# A minibinder against Bacteroidota hypoxanthine phosphoribosyltransferase

Target sequence: MEPRTVTLHDCDFDTYICEEEIIAHITMMGEQLDKDYADKNPLFLAVLNGSFMFAADLMKRISIASEISFIRLSSYKDMQSTGTVKEILGLSEEVKGRHVVVLEDIVDTGHTVHGLLQQLEAKEPASLEVATLLLKPDCLQHDLKIRYVAKSIPNDFVVGYGLDYNGLGRNLRDIYKIVS

Starting binder: GLTEEEKEELEYLKNELSDYEFYGRYLEKHPDKKNPEKIEQMAEIIKPFYEETQKEIEELEKKQ

Here is the predicted structure of the unmutated complex.
């Protein structure tokens, strides 16, 4: 039984989206991706670390021929000091001519995914889309079309299922919301 | 000793290493008989990230 409340560092969090609901949303997304990418052999690019659990559970629900890679964006130092320019680490697959789907755990401001998409577009994929587990539509600061969204949520601070608070909480099976 | 920036980097790397260890356990506990090859591929893709993170931690710890 998952706890109803967890404490991470100095904050308490209550259960917000349970594992069963998360998996139901991922299952629906997998069915839609199977339809949309039939015979296209899509390349999924999962952005570490937050998207790992999402990617693992989604891949269990993808039945078409497809490939997956994990990528990281910039080192800790580069992400803090270089502004919007990010380096894609771990991308060993040829992107040119591929149907690419970026996997994210959450899109809030969209800064990270916006920069990633610009770099990937420069590699000339046949198509490029984003699939995110969570979207905070009221936080978006870019004109982004996120084609696959498992669940839109309000502007609340959440942890669990890959989402962390200062390094903690990623391994929780539920998504929790901060208690003020 | 480590600079403040290096101390922050070391803590970040340790959290990343912990995540990679958790991911390995997550894949082991949730096998999928329908798509075992994709799960195995995910494990192999993660391995170099784990190994590189471990090496970076070792390099910083030698400076302490």
């Amino acid at each position: 039984m998952e706890p109803r409340t967890v404490t991470l560092h100095d904050c308490d969090f209550d259960t917000y989206i349970c594992e069963e609901e998360i998996i139901a949303h991922i299952t629906m997304m997998g069915e839609q991706l199977d339809k949309d990418y039939a015979d296209k052999n899509p390349l999924f690019l999962a952005v570490l670390n937050g998207s790992f659990m999402f990617a693992a559970d989604l891949m269990k629900r993808i039945s078409i021929a497809s490939e997956i890679s994990f990528i990281r964006l910039s080192s800790y130092k580069d992400m803090q000091s270089t502004g919007t320019v990010k380096e894609i680490l771990g991308l060993s697959e040829e992107v040119k001519g591929r149907h690419v789907v970026v996997l994210e755990d959450i899109v809030d401001t969209g800064h990270t995914v916006h920069g990633l998409l610009q770099q990937l577009e420069a590699k000339e994929p046949a198509s490029l889309e984003v699939a995110t587990l969570l979207l905070k539509p009221d936080c978006l600061q870019h004109d982004l079309k996120i084609r696959y969204v498992a669940k839109s949520i309000p502007n609340d601070f959440v942890v669990g299922y890959g989402l962390d608070y200062n390094g903690l909480g990623r391994n929780l099976r539920d998504i929790y919301k901060i208690v003020s | 000793g480590l600079t403040e920036e290096e101390k922050e980097e070391l803590e970040y790397l340790k959290n990343e290493l912990s995540d990679y260890e958790f991911y390995g356990r997550y894949l082991e506990k949730h096998p999928d008989k329908k798509n075992p090859e994709k799960i195995e591929q995910m494990a192999e893709i993660i391995k170099p990230f784990y190994e590189e993170t471990q090496k970076e931690i070792e390099e910083l710890e030698k400076k302490q």

## The site

The binder, two helices joined by a loop, lies across a hydrophobic patch formed by the target's Leu48, Phe52, Met53, Ala56, Met59, Ile68 and Phe70. Polar target residues, including Asn49, Asp57, Lys60, Ser66, Arg72 and Arg170, border it.

All structures and outcomes here are computed, not measured. Each round mutates the parent sequence, meaning the best design so far, and is judged against it.

## Contacts along the helices

Round 1 pairs E8F with Y12M in helix 1. In silico, affinity is on par with the parent sequence. Binder Phe8 rests on target Tyr76, which the glutamate only grazed, and Met12 keeps the tyrosine's contact with that ring. Extra hydrophobic contact here appears to add little.

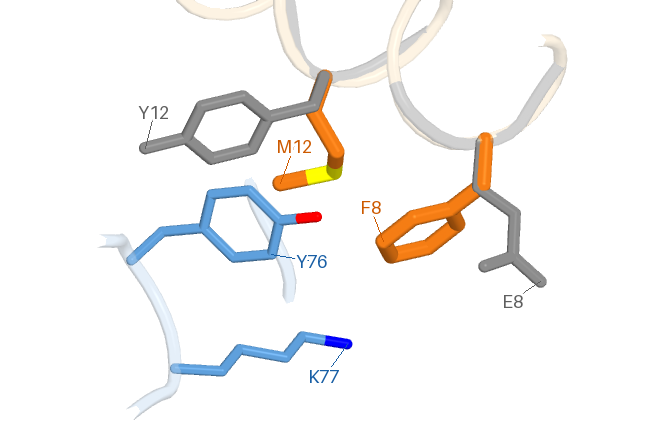
E8F and Y12M near target Tyr76 and Lys77, with the old binder laid onto the new pose; old side chains are gray, new ones orange and target residues blue. Dashes in these pictures mark polar contacts in a single prediction; a bond that most other predictions lack is treated as absent in the text.

Round 2 tests F22H. With it, the binder is expected to underperform the parent sequence. Binder Phe22 lies against target Met53 and Asn171, whereas the histidine variant cannot be placed reliably. A smaller, more polar ring probably suits the methionine less well.

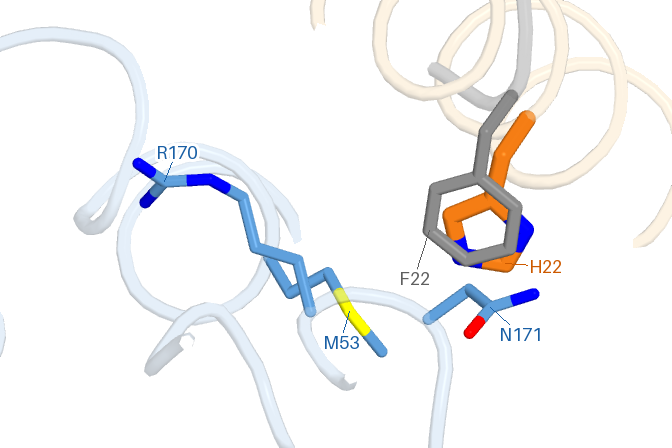
F22H beside target Met53, Arg170 and Asn171.

Round 3 makes F49Y in helix 2. Predicted affinity comes out ahead, and the variant becomes the parent sequence. The binder's ring keeps target Leu48 and Arg72, trades Phe70 and Gly90 for Leu89, and hydrogen-bonds to the Leu89 backbone. Binder Glu52 also gains a salt bridge to target Arg72, though some hydrogen bonds elsewhere disappear. The hydroxyl may suit this partly polar edge, but its bond does not persist in later models.

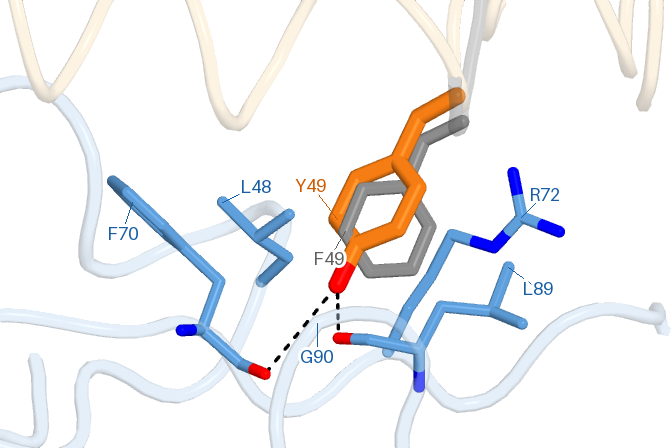
F49Y among target Leu48, Phe70, Arg72, Leu89 and Gly90.

Round 4 introduces Y26I in helix 1, giving a weaker binder in the model. Binder Tyr26 covers target Met53, Ala56 and Asp57 and hydrogen-bonds to the aspartate. Isoleucine reaches only Met53, so the loss plausibly reflects both its shorter reach and the missing hydroxyl.

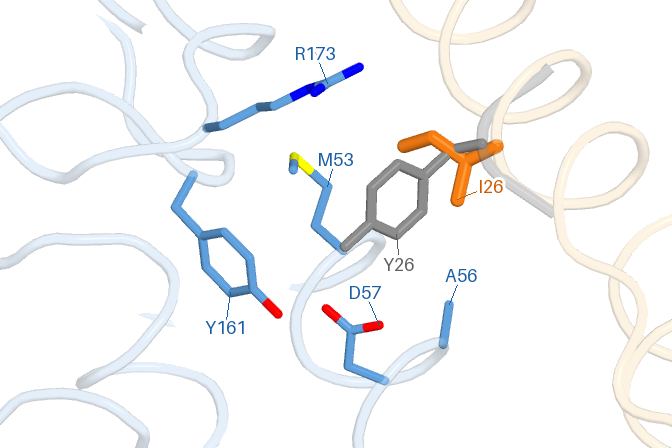
Y26I near target Met53, Ala56 and Asp57.

Round 5 tries Y12F, after which the binder should hold the target about as tightly as the parent sequence does. Binder residue 12 extends its contact from target Tyr76 to Ser75 and Met79. As in round 1, this region seems tolerant but unrewarding.

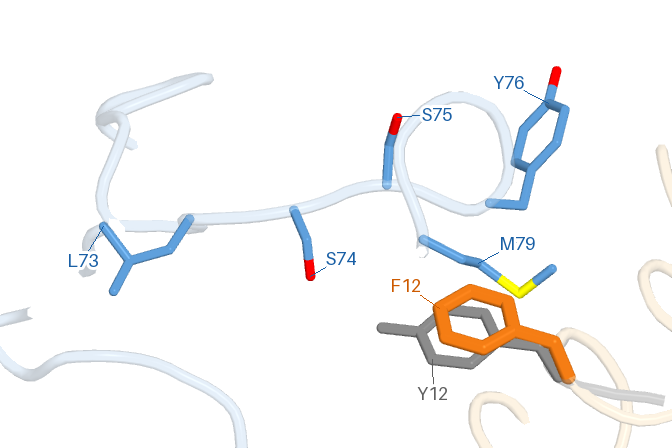
Y12F near target Ser75, Tyr76 and Met79.

## The loop and the hydrophobic patch

Round 6 places H30N in the loop. Computed affinity improves, and the mutation is carried forward. Binder His30 scarcely meets target Lys60, while Asn30 sits against it and binder Lys34 joins in. The smaller amide may let the loop settle closer around the target's lysine.

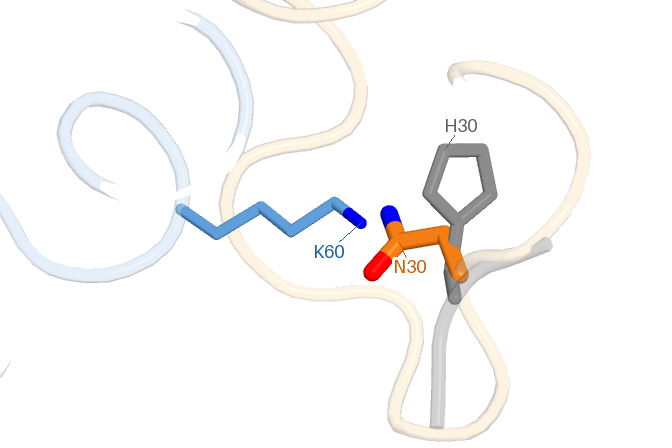
H30N beside target Lys60.

Round 7 combines F22Y with Y49F. With both, the binder is predicted to trail the parent sequence. Binder residue 22 still meets target Met53 and Asn171, and residue 49 still meets Leu48 and Arg72, although binder Met42 loses target Phe52. These contacts do little to explain the decline. Undoing round 3 is a plausible cause, but neither mutation is isolated here.

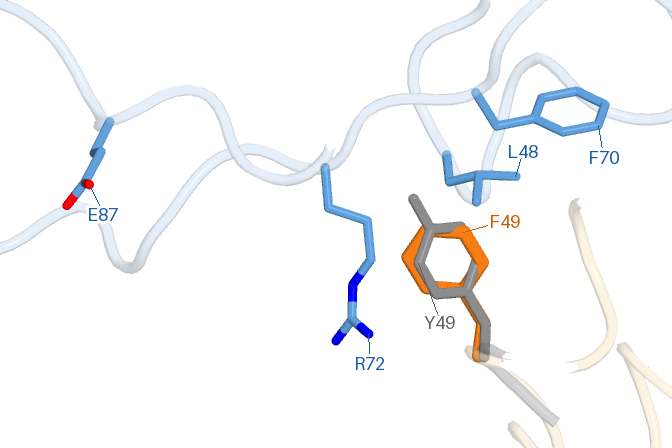
Y49F near target Leu48, Phe70, Arg72 and Glu87.

Round 8 joins Y23F and L27R in helix 1, and modelled affinity falls far behind. In the parent sequence, binder Tyr23 and Leu27 both lean on target Phe52, and the tyrosine hydrogen-bonds to the backbone of target Asn49. The variant has no trustworthy pose. A charge against Phe52 could be costly, though the lost hydroxyl may also contribute.

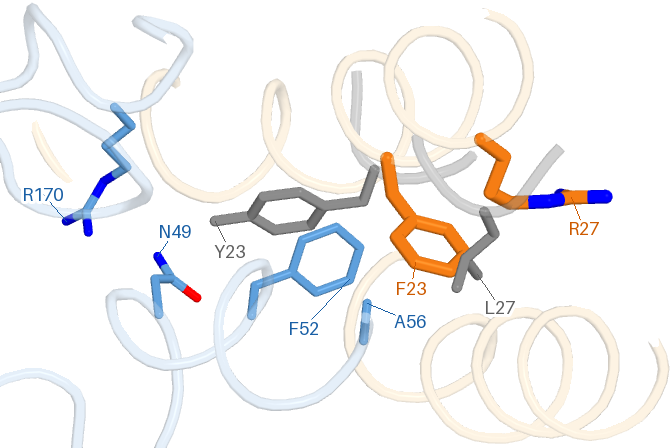
Y23F and L27R near target Asn49, Phe52, Ala56 and Arg170.

Round 9 introduces F22K, which makes a weaker predicted binder. Lysine keeps target Asn171 but gives up Met53. Together with the histidine result, this suggests that binder position 22 needs a nonpolar surface against the methionine.

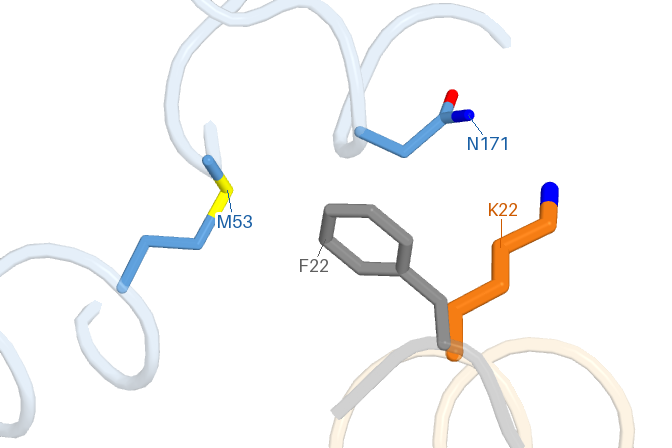
F22K beside target Met53 and Asn171.

Round 10 makes E11A in helix 1, and the binder is expected to bind as tightly as before. Neither side chain keeps steady contact with the target, which fits the unchanged outcome.

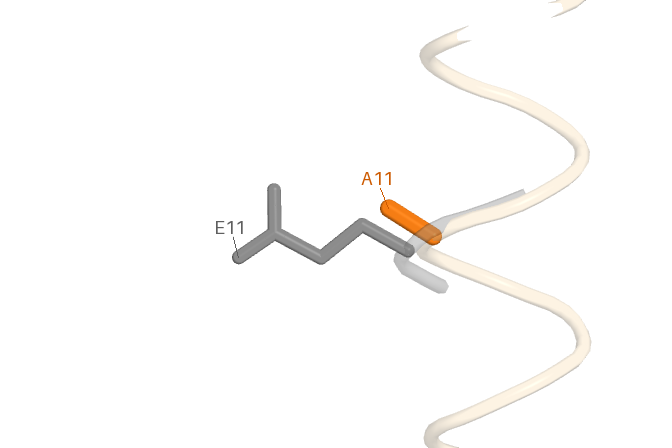
E11A, with no target residue close enough to be drawn.

Round 11 pairs Y23M with I45M, one in each helix. In silico, affinity improves, and both enter the parent sequence. Binder Met23 gives up the backbone hydrogen bond to target Asn49 but still touches Asn49 and Phe52, and adds Leu48. Binder Met45 spreads from target Phe70 onto Ile68 and Ser69. Binder Asp19 also regains a hydrogen bond to Asn49, and Tyr26 reaches Phe52, while a few other contacts lapse. Flexible methionines may fit this surface more closely, but neither can be credited alone. The Tyr23 hydroxyl appears dispensable, at least here, which casts more suspicion on Arg27 in round 8.

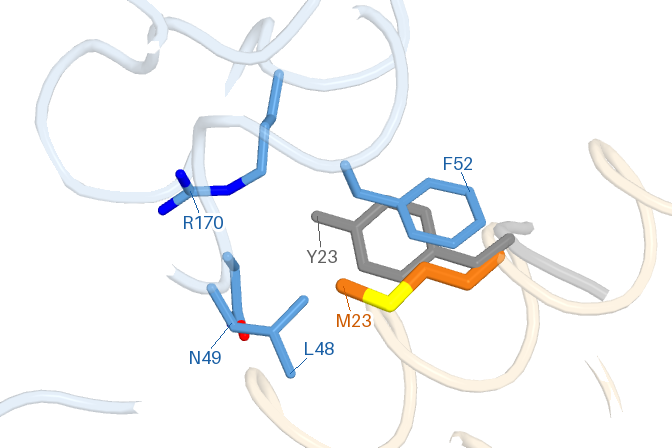
Y23M among target Leu48, Asn49, Phe52 and Arg170.

## The polar rim

Round 12 tests K38T in helix 2. With it, the binder is expected to underperform the parent sequence. Binder Lys38 lies on target Met59 and hydrogen-bonds to the side chain and backbone of target Ser66. Threonine keeps only Met59, probably being too short for the serine. The loop also loosens, with binder Lys34 leaving target Lys60 and binder Asn35 losing its bond to the Met59 backbone.

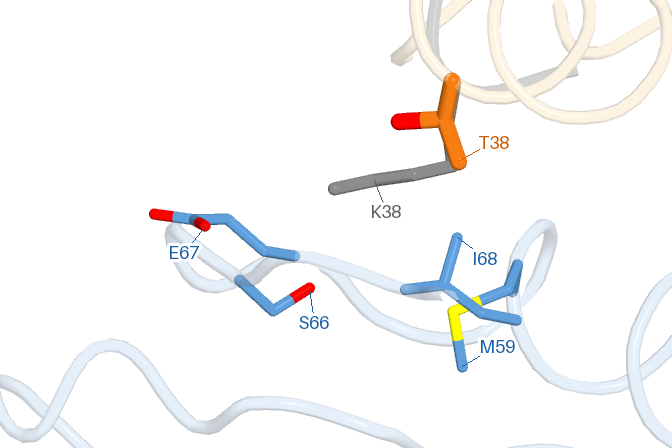
K38T near target Met59, Ser66, Glu67 and Ile68.

Round 13 puts K34P in the loop, and predicted affinity comes out behind. Binder Lys34 rests against target Lys60, presumably through its hydrocarbon stretch, while proline makes no lasting contact. Its rigid backbone may also reshape the loop.

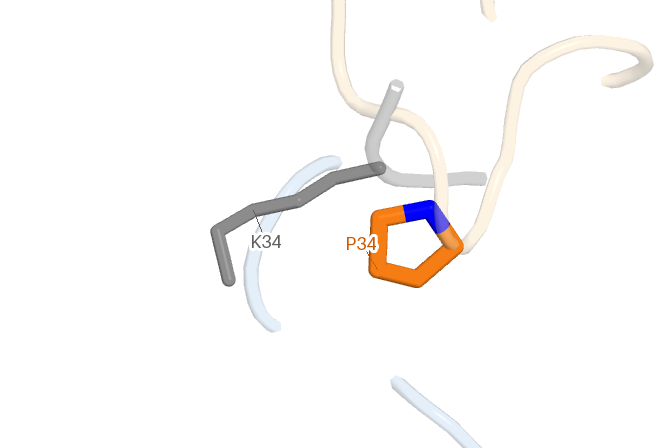
K34P, with the old binder laid onto the new pose and no target residue close enough to be drawn.

Round 14 combines D19T and K29Q, leaving the modelled binder neither tighter nor weaker. Binder Thr19 still touches target Asn49 but loses the aspartate's hydrogen bond to it and the salt bridge to target Arg170. In the loop, binder Gln29 replaces a like-charge approach to target Arg173 with a hydrogen bond, and keeps its backbone bond to Lys60. The effects may cancel, or both may be small.

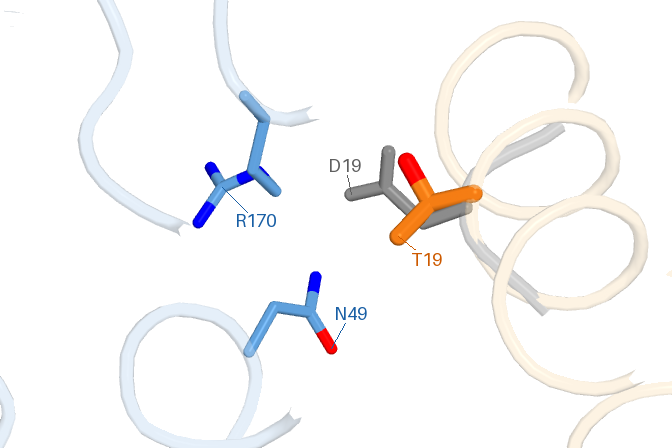
D19T beside target Asn49 and Arg170.

Round 15 makes N15R in helix 1, after which predicted binding is about as tight as before. The asparagine has no steady partner, and the arginine only brushes target Asn166 and Gly167, apparently too lightly to matter.

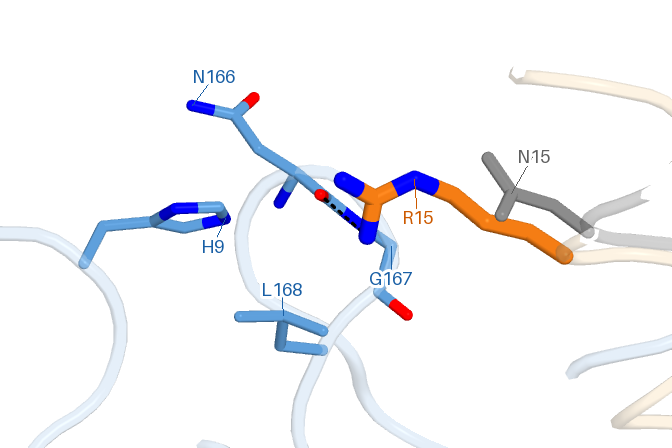
N15R near target His9, Asn166, Gly167 and Leu168.

Round 16 pairs K34A with K38T, and computed affinity declines. Binder residue 34 leaves target Lys60, residue 38 again loses Ser66, and binder Asn35 loses its bonds to the backbone of target Met59 and Ile62. K38T is unfavorable by itself, so the alanine's share is unknown.

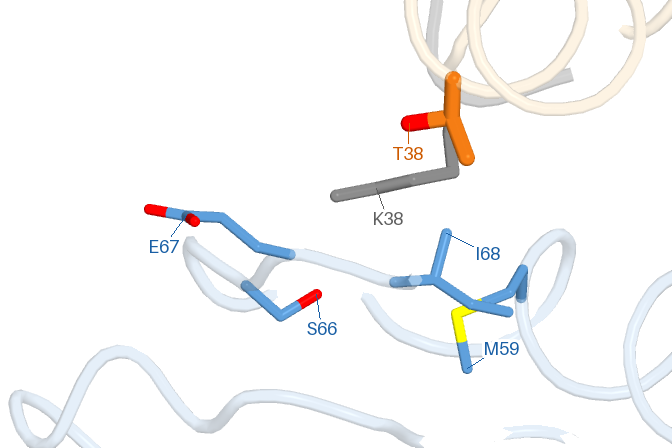
K38T near target Met59, Ser66, Glu67 and Ile68.

## The interface as a whole

The best design carries Y23M, H30N, I45M and F49Y. It is predicted to bind far better than the starting binder, with a confidently modelled interface.

Final binder: GLTEEEKEELEYLKNELSDYEFMGRYLEKNPDKKNPEKIEQMAEMIKPYYEETQKEIEELEKKQ

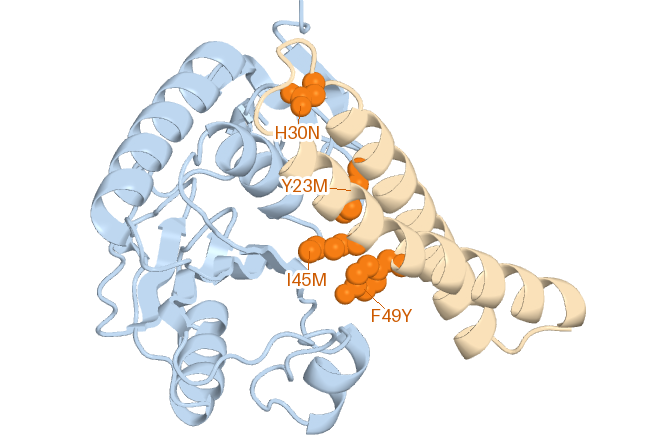
The final complex, with the target pale blue, the binder pale orange and the side chains that differ from the start as orange spheres.

The predictions favor hydrophobic cover over the target's Leu48, Phe52, Met53, Ile68 and Phe70. The binder supplies it through Phe22, the Met23 and Met45 pair, Leu27, and the untested Met42 and Ile46. Tyrosine suits the borders, with binder Tyr26 bonding to target Asp57 and binder Tyr49 lying against target Leu48 and Arg72.

Around target Lys60, they favor a compact Asn30 and a flexible Lys34 in the binder's loop, with a long hydrogen-bond donor at position 38 to reach target Ser66. The substitutions tried at binder positions 8, 11, 12 and 15 make little predicted difference. The models argue against polar or charged residues at 22, shorter side chains at 26 or 38, proline at 34 and, less certainly, a charge at 27.